Tuning a minibinder against the ADP-ribose pyrophosphatase YjhB

A phenylalanine on a surface loop is the most distinctive residue of this site, a large greasy ring near a short helix and a second loop rich in charges. The target is YjhB, a NUDIX-family ADP-ribose pyrophosphatase from Actinomycetes, and the binder is a 68-residue miniprotein that meets it with two helices.

Target sequence: MSFVLVPASYVYLLREGADGTEVLLQLRQGTPYMDGHWAAAAAGHVERGETAYDAARREAAEELGVTDVGLEFAFTMQRTQHAEAIDERVDWFFTARTWAGEPRVVEPEKCAEIRWCPLDRLPEPMVPHEAYALAHLFSDTAYLTFGWQA

Starting binder: QRLRITRSKFQEAKIKMFLRMRLAIFDAAKENGKSVEEAYEEYEAKRKKMKAMFREMIKNGMIILEPD

The predicted pose of the binder on its target:
């Protein structure tokens, strides 16, 4: 049986604030994964029949209610936790500076709040692989790894 | 020596530096058994120092911000 990766797309909405670039983050709640952690305001699995770009647009609409998201690809990240098959991941990270509509919490049972956070003052606790991803937003690399070093 | 840089490029360079500094501090804290709160306090102290340093460098002409 071939080794497989579980794909997901992540969208970092960016804007320019008074003290620099801000990213829209969500505070996760009511979920078994990373409850009480700050994460991308829109993210989710890539499903059969869609590209990582399609999933990013779908998740932005489903979770934030925004459309026409001007996606720019940042990088991929291959993740492991040295454990279950579901923990073998490929993540597609995007940024966007333009969109239609106003971001809002569409699923309050899973998201306690969304917040514009300065990139130089991210809240705690962050989902760990996303803190790593954000640290590379302005790097020239297209490929990252996370969790491979024991 | 003087550095001439556009506003947007300077902002990007600063953000990159701060994000990498934060990552390094939190990784070192985990490696050395420090708490997340201790790491955050260390990062905040350094962030404030660096921001003050950049303001002074702009004020004294060591960094010249140009329009995009």

Nothing here is measured in a lab: all structures and outcomes are computed. Each step mutates the binder and is compared with the current lead, the best design up to that point.

The first step puts tyrosine in place of Leu23, which packs on target Tyr132 and Ala135, and leucine in place of Phe26, which rests on target Glu124. Both sit on the first helix. The predicted outcome is a gain, and this becomes the current lead. Tyr23 also reaches target Ala131, Leu26 keeps its contact, and binder Arg22 and Tyr40 gain hydrogen bonds to the target's Leu122 backbone. The pair may seat the binder more snugly, though neither mutation can be credited alone.

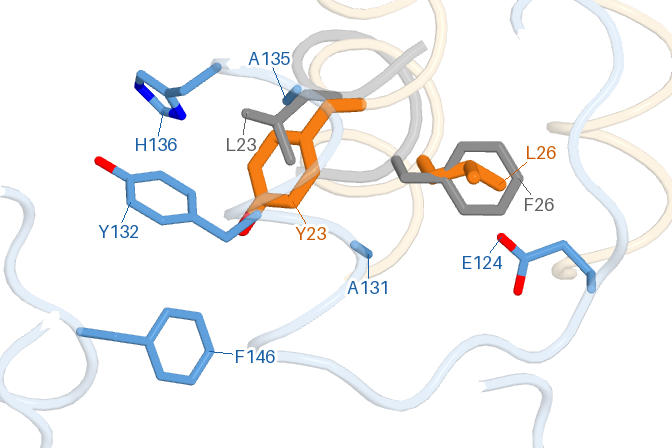
Tyrosine in place of Leu23 and leucine in place of Phe26 near target Glu124, Ala131, Tyr132 and Ala135, with old side chains gray, new ones orange and target residues blue. Throughout, dashed lines are the polar contacts of just the one model drawn; the text goes by what most predictions agree on, which may be fewer bonds.

Next come alanine in place of Leu19, which packs on target Leu119, Leu122 and Leu134, and threonine in place of Arg22. That arginine hydrogen-bonds to the target backbone at Leu122 and Pro123 and forms a salt bridge with target Glu124. Once both are in, predicted affinity is far lower, with no reliable pose. The shorter side chains probably reach neither the leucine patch nor the loop.

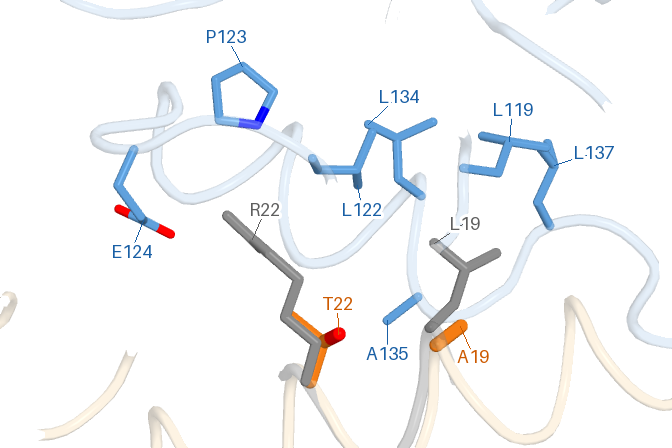
Alanine in place of Leu19 and threonine in place of Arg22, overlaid on the earlier pose by target Leu119, Leu122, Glu124 and Leu134.

On the second helix, aspartate goes in place of Glu44, which in the current lead only grazes target Arg121. This seems to help modelled binding and is carried forward. Asp44 forms a salt bridge with that arginine, and binder Tyr40 now packs on it too. The charge is the same, so the shorter side chain presumably positions it better.

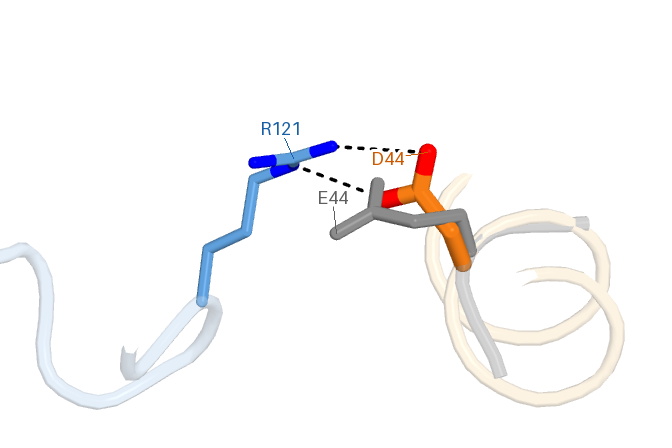
Aspartate in place of Glu44 beside target Arg121.

The same helix then takes glutamine in place of Val36, which touches target Glu124, and methionine in place of Tyr40, which packs on target Arg121, Leu122 and Glu124 and hydrogen-bonds to the Leu122 backbone. The pair is predicted to be affinity-neutral, so the lead stands. Gln36 still touches Glu124, and Met40 covers Arg121 and Glu124 without the hydrogen bond, suggesting that packing is enough here.

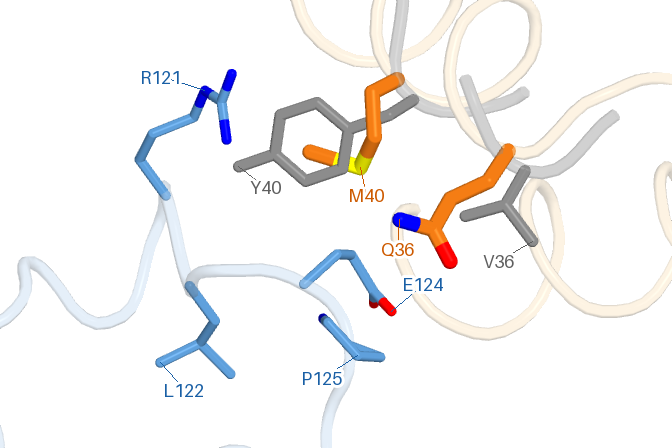
Glutamine in place of Val36 and methionine in place of Tyr40 near target Arg121, Leu122 and Glu124.

Now try leucine in place of Glu12, which lies against the ring of target Phe138, with tyrosine in place of the loop-binding Arg22. The computed result is a large loss, and no convincing complex forms. Leucine should suit an aromatic neighbor, so I suspect the rigid tyrosine, which is unlikely to reproduce arginine's hydrogen bonds.

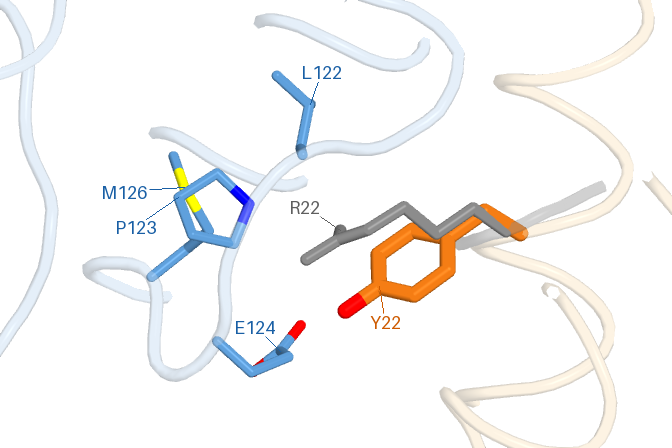
Tyrosine in place of Arg22, overlaid on the earlier pose by target Leu122, Pro123 and Glu124.

The next step puts threonine in place of Lys16, which brushes target Leu137, Phe138 and Ser139, and leucine back in place of Tyr23, which covers target Ala131, Tyr132 and Ala135. Expected affinity is about unchanged, and the lead stays. Thr16 makes only glancing contacts, while Leu23 covers the same residues as tyrosine. Although Arg22 loses its bond to target Leu122 and Leu26 leaves target Glu124, position 23 appears not to need a ring.

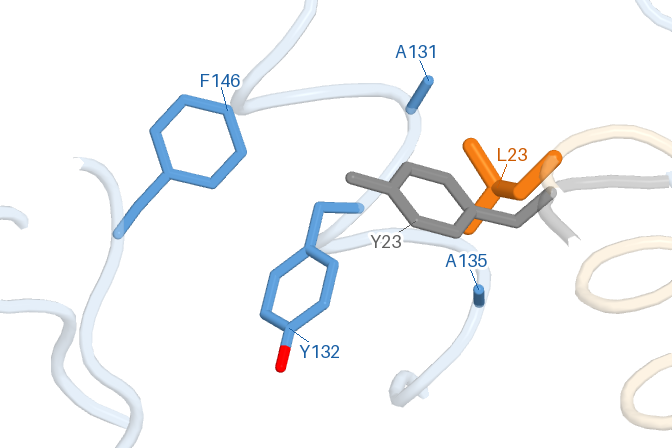
Leucine in place of Tyr23 against target Ala131, Tyr132 and Ala135.

Glutamine then goes in place of both Glu12, on target Phe138, and Arg22, on the charged loop. This seems to hurt predicted binding, and the pair is dropped. Gln12 adds a contact with target Ser139. Gln22 keeps the hydrogen bond to the target's Leu122 backbone but loses the Pro123 bond and the Glu124 salt bridge. Either mutation could be responsible, since each removes a charge.

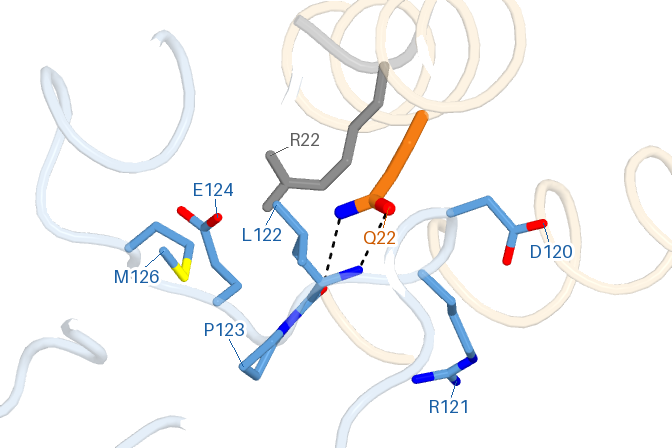
Glutamine in place of Arg22 near target Arg121, Leu122, Pro123 and Glu124.

The same positions, facing target Phe138 and the loop backbone, next get lysine in place of Glu12 and tryptophan in place of Arg22. The prediction is strongly affinity-reducing, with no dependable pose. Tryptophan may be too bulky to reach the backbone properly, though the charge reversal at 12 could contribute.

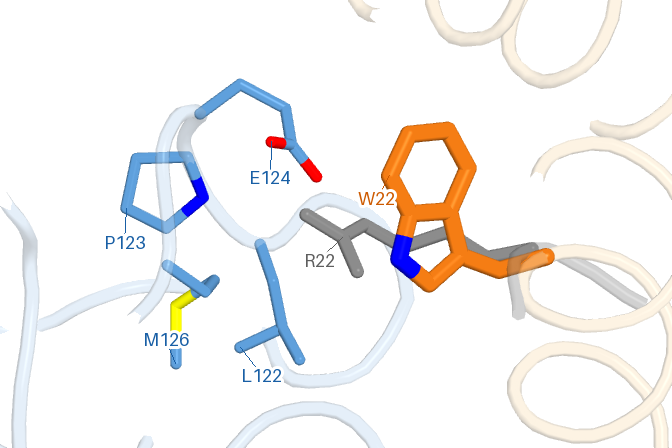
Tryptophan in place of Arg22, overlaid on the earlier pose by target Leu122, Pro123 and Glu124.

Methionine in place of Arg22, with nothing else changed, tests that residue's backbone bonds and its salt bridge to target Glu124. Against the current lead, the predicted outcome is a large loss, and the binder finds no clear placement. Methionine is long and flexible but cannot donate a hydrogen bond, so this position probably needs a polar tip.

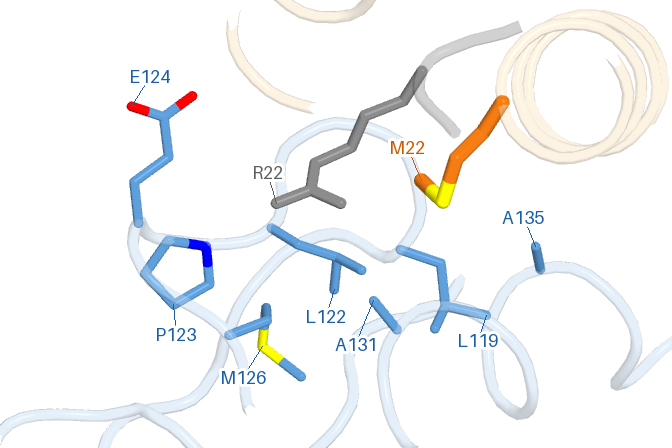
Methionine in place of Arg22 near target Leu122, Pro123, Glu124 and Met126.

Next are glutamine in place of Arg20, which hydrogen-bonds to the target's Ala135 backbone, and histidine in place of Lys51, on the second helix, which pairs with target Asp120. With these in, computed affinity falls sharply and the pose is uncertain. Histidine is shorter than lysine and mostly neutral, so it likely cannot keep the salt bridge, but the mutation at 20 may share the blame.

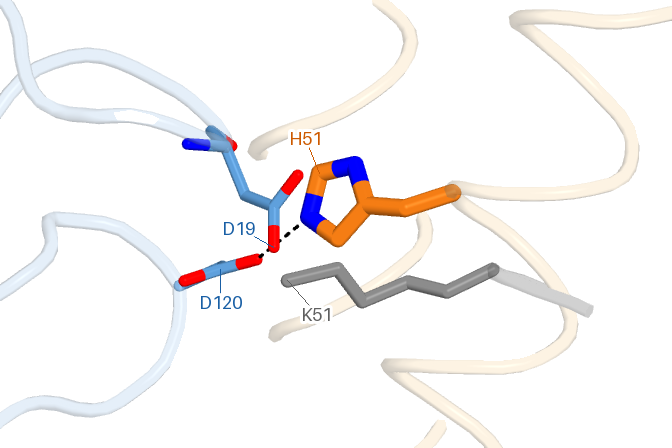
Histidine in place of Lys51 near target Asp19 and Asp120.

Leucine then goes in place of Tyr43, which packs on target Asp120 and hydrogen-bonds to its backbone. This seems to hurt modelled binding badly. Leu43 makes no lasting contact, binder Val36 comes off target Glu124, and Tyr40 and Arg47 stop packing on target Arg121. Tyrosine's reach and hydroxyl apparently hold the second helix against the loop.

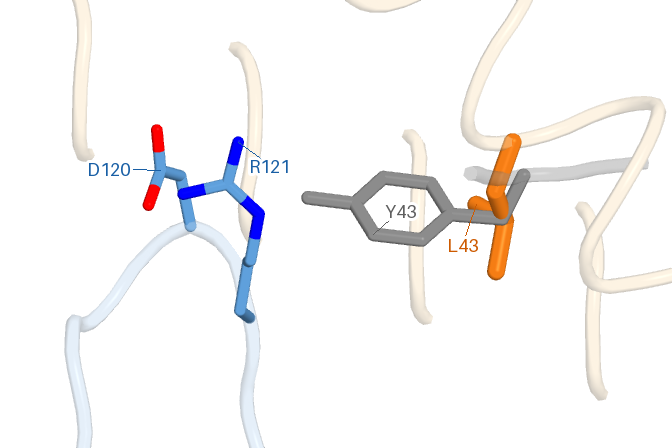
Leucine in place of Tyr43 near target Asp120 and Arg121.

Another step puts tyrosine in place of Arg20, the partner of the target's Ala135 backbone, and glutamate in place of Arg47, which packs on target Asp120 and Arg121. The pair is computed to be strongly affinity-reducing and yields no trustworthy pose. Glutamate would remove the like-charge pairing with Arg121 but create one with Asp120, which may be worse. The tyrosine's share is unknown.

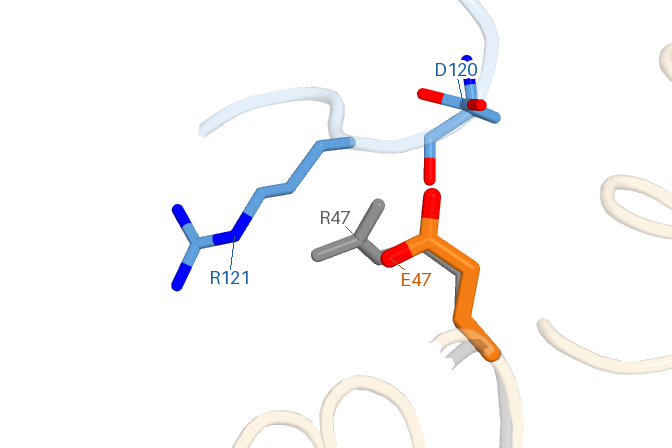
Glutamate in place of Arg47, overlaid on the earlier pose by target Asp120 and Arg121.

On the first helix, glycine goes in place of Phe18, which packs on target Asp120, and alanine in place of Leu26, which rests on target Glu124. The predicted outcome is a heavy loss, without a settled complex. Both strip away packing surface, and glycine may also weaken the helix.

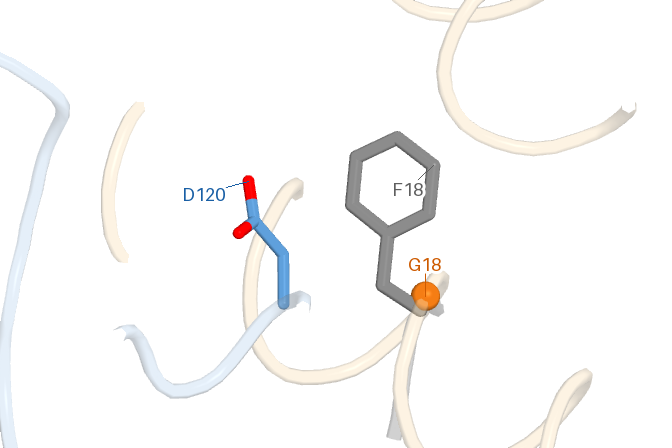
Glycine in place of Phe18, overlaid on the earlier pose by target Asp120.

Then comes arginine in place of Ile15, which packs on target Leu119 and Phe138, with phenylalanine in place of Tyr23, on the target's short helix. Once these are in, expected affinity is much lower and the pose is unreliable. Position 23 accepted leucine earlier, so the likelier cause is a charge pushed between two hydrophobic side chains.

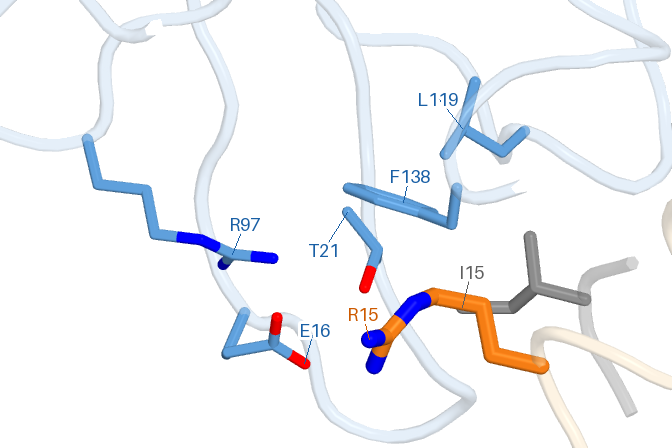
Arginine in place of Ile15 near target Thr21, Leu119 and Phe138.

Now take glutamine in place of Lys16, which skims the target around Phe138, and phenylalanine in place of Leu19, on the target's leucine patch. This seems to hurt predicted binding greatly. The binder shifts: Phe19 lands on target Ala131, Tyr132 and Ala135, Tyr23 loses the latter two, and Gln16 barely engages. The ring may be too large for leucine's spot, and a new salt bridge from binder Lys9 to target Asp140 does not compensate.

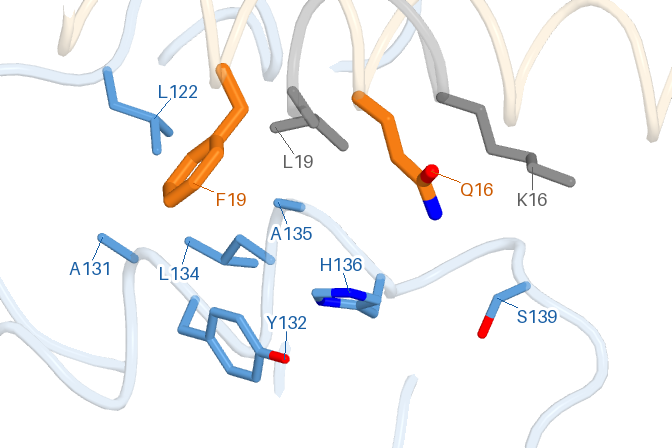
Phenylalanine in place of Leu19 and glutamine in place of Lys16 near target Leu122, Tyr132, Ala135 and His136.

Tryptophan in place of Arg20, which bonds to the target's Ala135 backbone, comes with tyrosine in place of Asp44, the partner of target Arg121. The prediction is again strongly affinity-reducing, with no credible pose. Tyrosine cannot form the salt bridge, and either ring could crowd the interface.

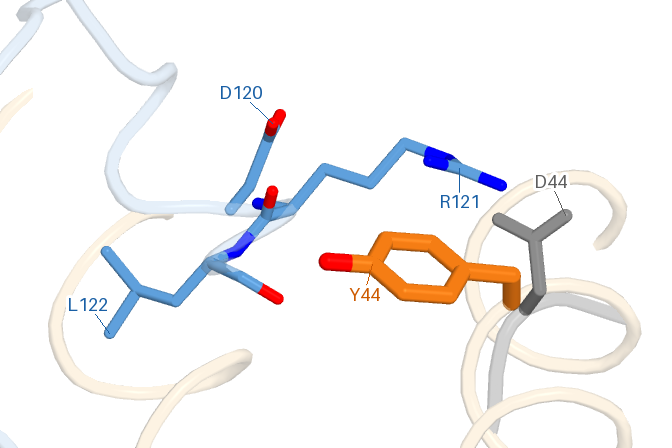
Tyrosine in place of Asp44, overlaid on the earlier pose by target Asp120, Arg121 and Leu122.

Glycine in place of Tyr43 and alanine in place of Arg47 change two residues that lie against target Asp120. The computed outcome is a large loss, and the binder has no well-defined position. That fits the earlier leucine result at 43, so the alanine's own cost cannot be judged.

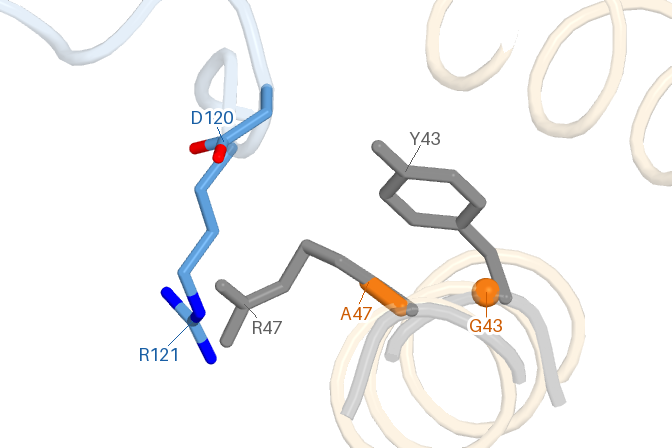
Glycine in place of Tyr43 and alanine in place of Arg47, overlaid on the earlier pose by target Asp120 and Arg121.

Methionine then goes in place of Ala13, which has no regular target contact, and glutamine in place of Arg22, with its backbone bonds and salt bridge on the charged loop. With both in, predicted affinity is higher, and this becomes the current lead. Met13 stays off the target, and Gln22 keeps only the bond to the target's Leu122 backbone. The pose shifts so that binder Lys9 pairs with target Asp140, Gln11 meets target Phe138 and Glu12 reaches target Ser139, while Leu19 leaves target Leu119 and Leu134 and Arg20 loses its backbone bond. The contacts do not explain why glutamine at 22 fares better with this partner mutation than with Gln12.

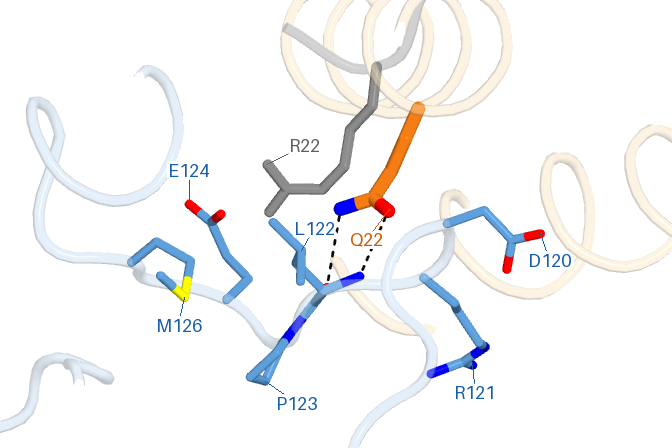
Glutamine in place of Arg22 near target Asp120, Leu122, Pro123 and Glu124.

That design is the best overall. It carries Met13, Gln22, Tyr23, Leu26 and Asp44, and is predicted with a confident interface to bind far better than the start.

Final binder: QRLRITRSKFQEMKIKMFLRMQYAILDAAKENGKSVEEAYEEYDAKRKKMKAMFREMIKNGMIILEPD

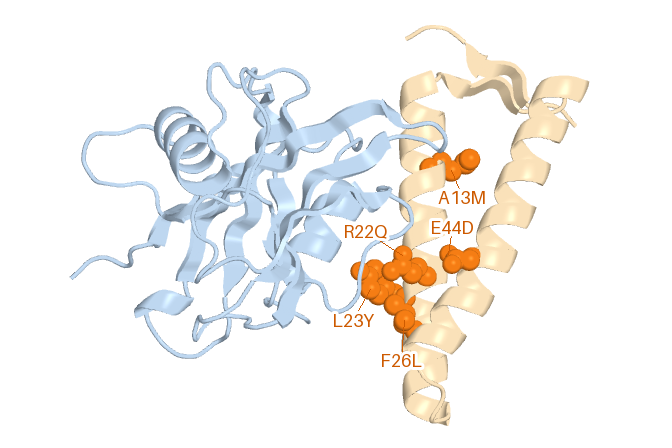
The whole final complex, with the target pale blue, the binder pale orange and side chains that differ from the start as orange spheres.

So what does this target want? On the binder's first helix, the predictions favor medium-sized hydrophobic residues: Ile15 against target Leu119 and Phe138, and Leu19 against target Leu122, with Phe18 covering target Asp120. Position 22 appears to need a flexible hydrogen-bond donor that reaches the loop backbone, either arginine or, in the right context, glutamine. Position 23 takes leucine or tyrosine.

On the second helix, they favor Tyr43 bonded to the target's Asp120 backbone, aspartate at 44 facing target Arg121, and long positive side chains at 47 and 51, which end up paired with target Asp19 and Asp120. Positions 36 and 40 look more forgiving.

The clearest things to avoid are methionine at 22 and leucine at 43, each costly alone. Paired mutations also argue, less firmly, against a charge at 15, alanine or a ring at 19, threonine or rings at 22, glycine at 18 or 43, a ring at 44, an acid at 47, and replacing Arg20 or Lys51.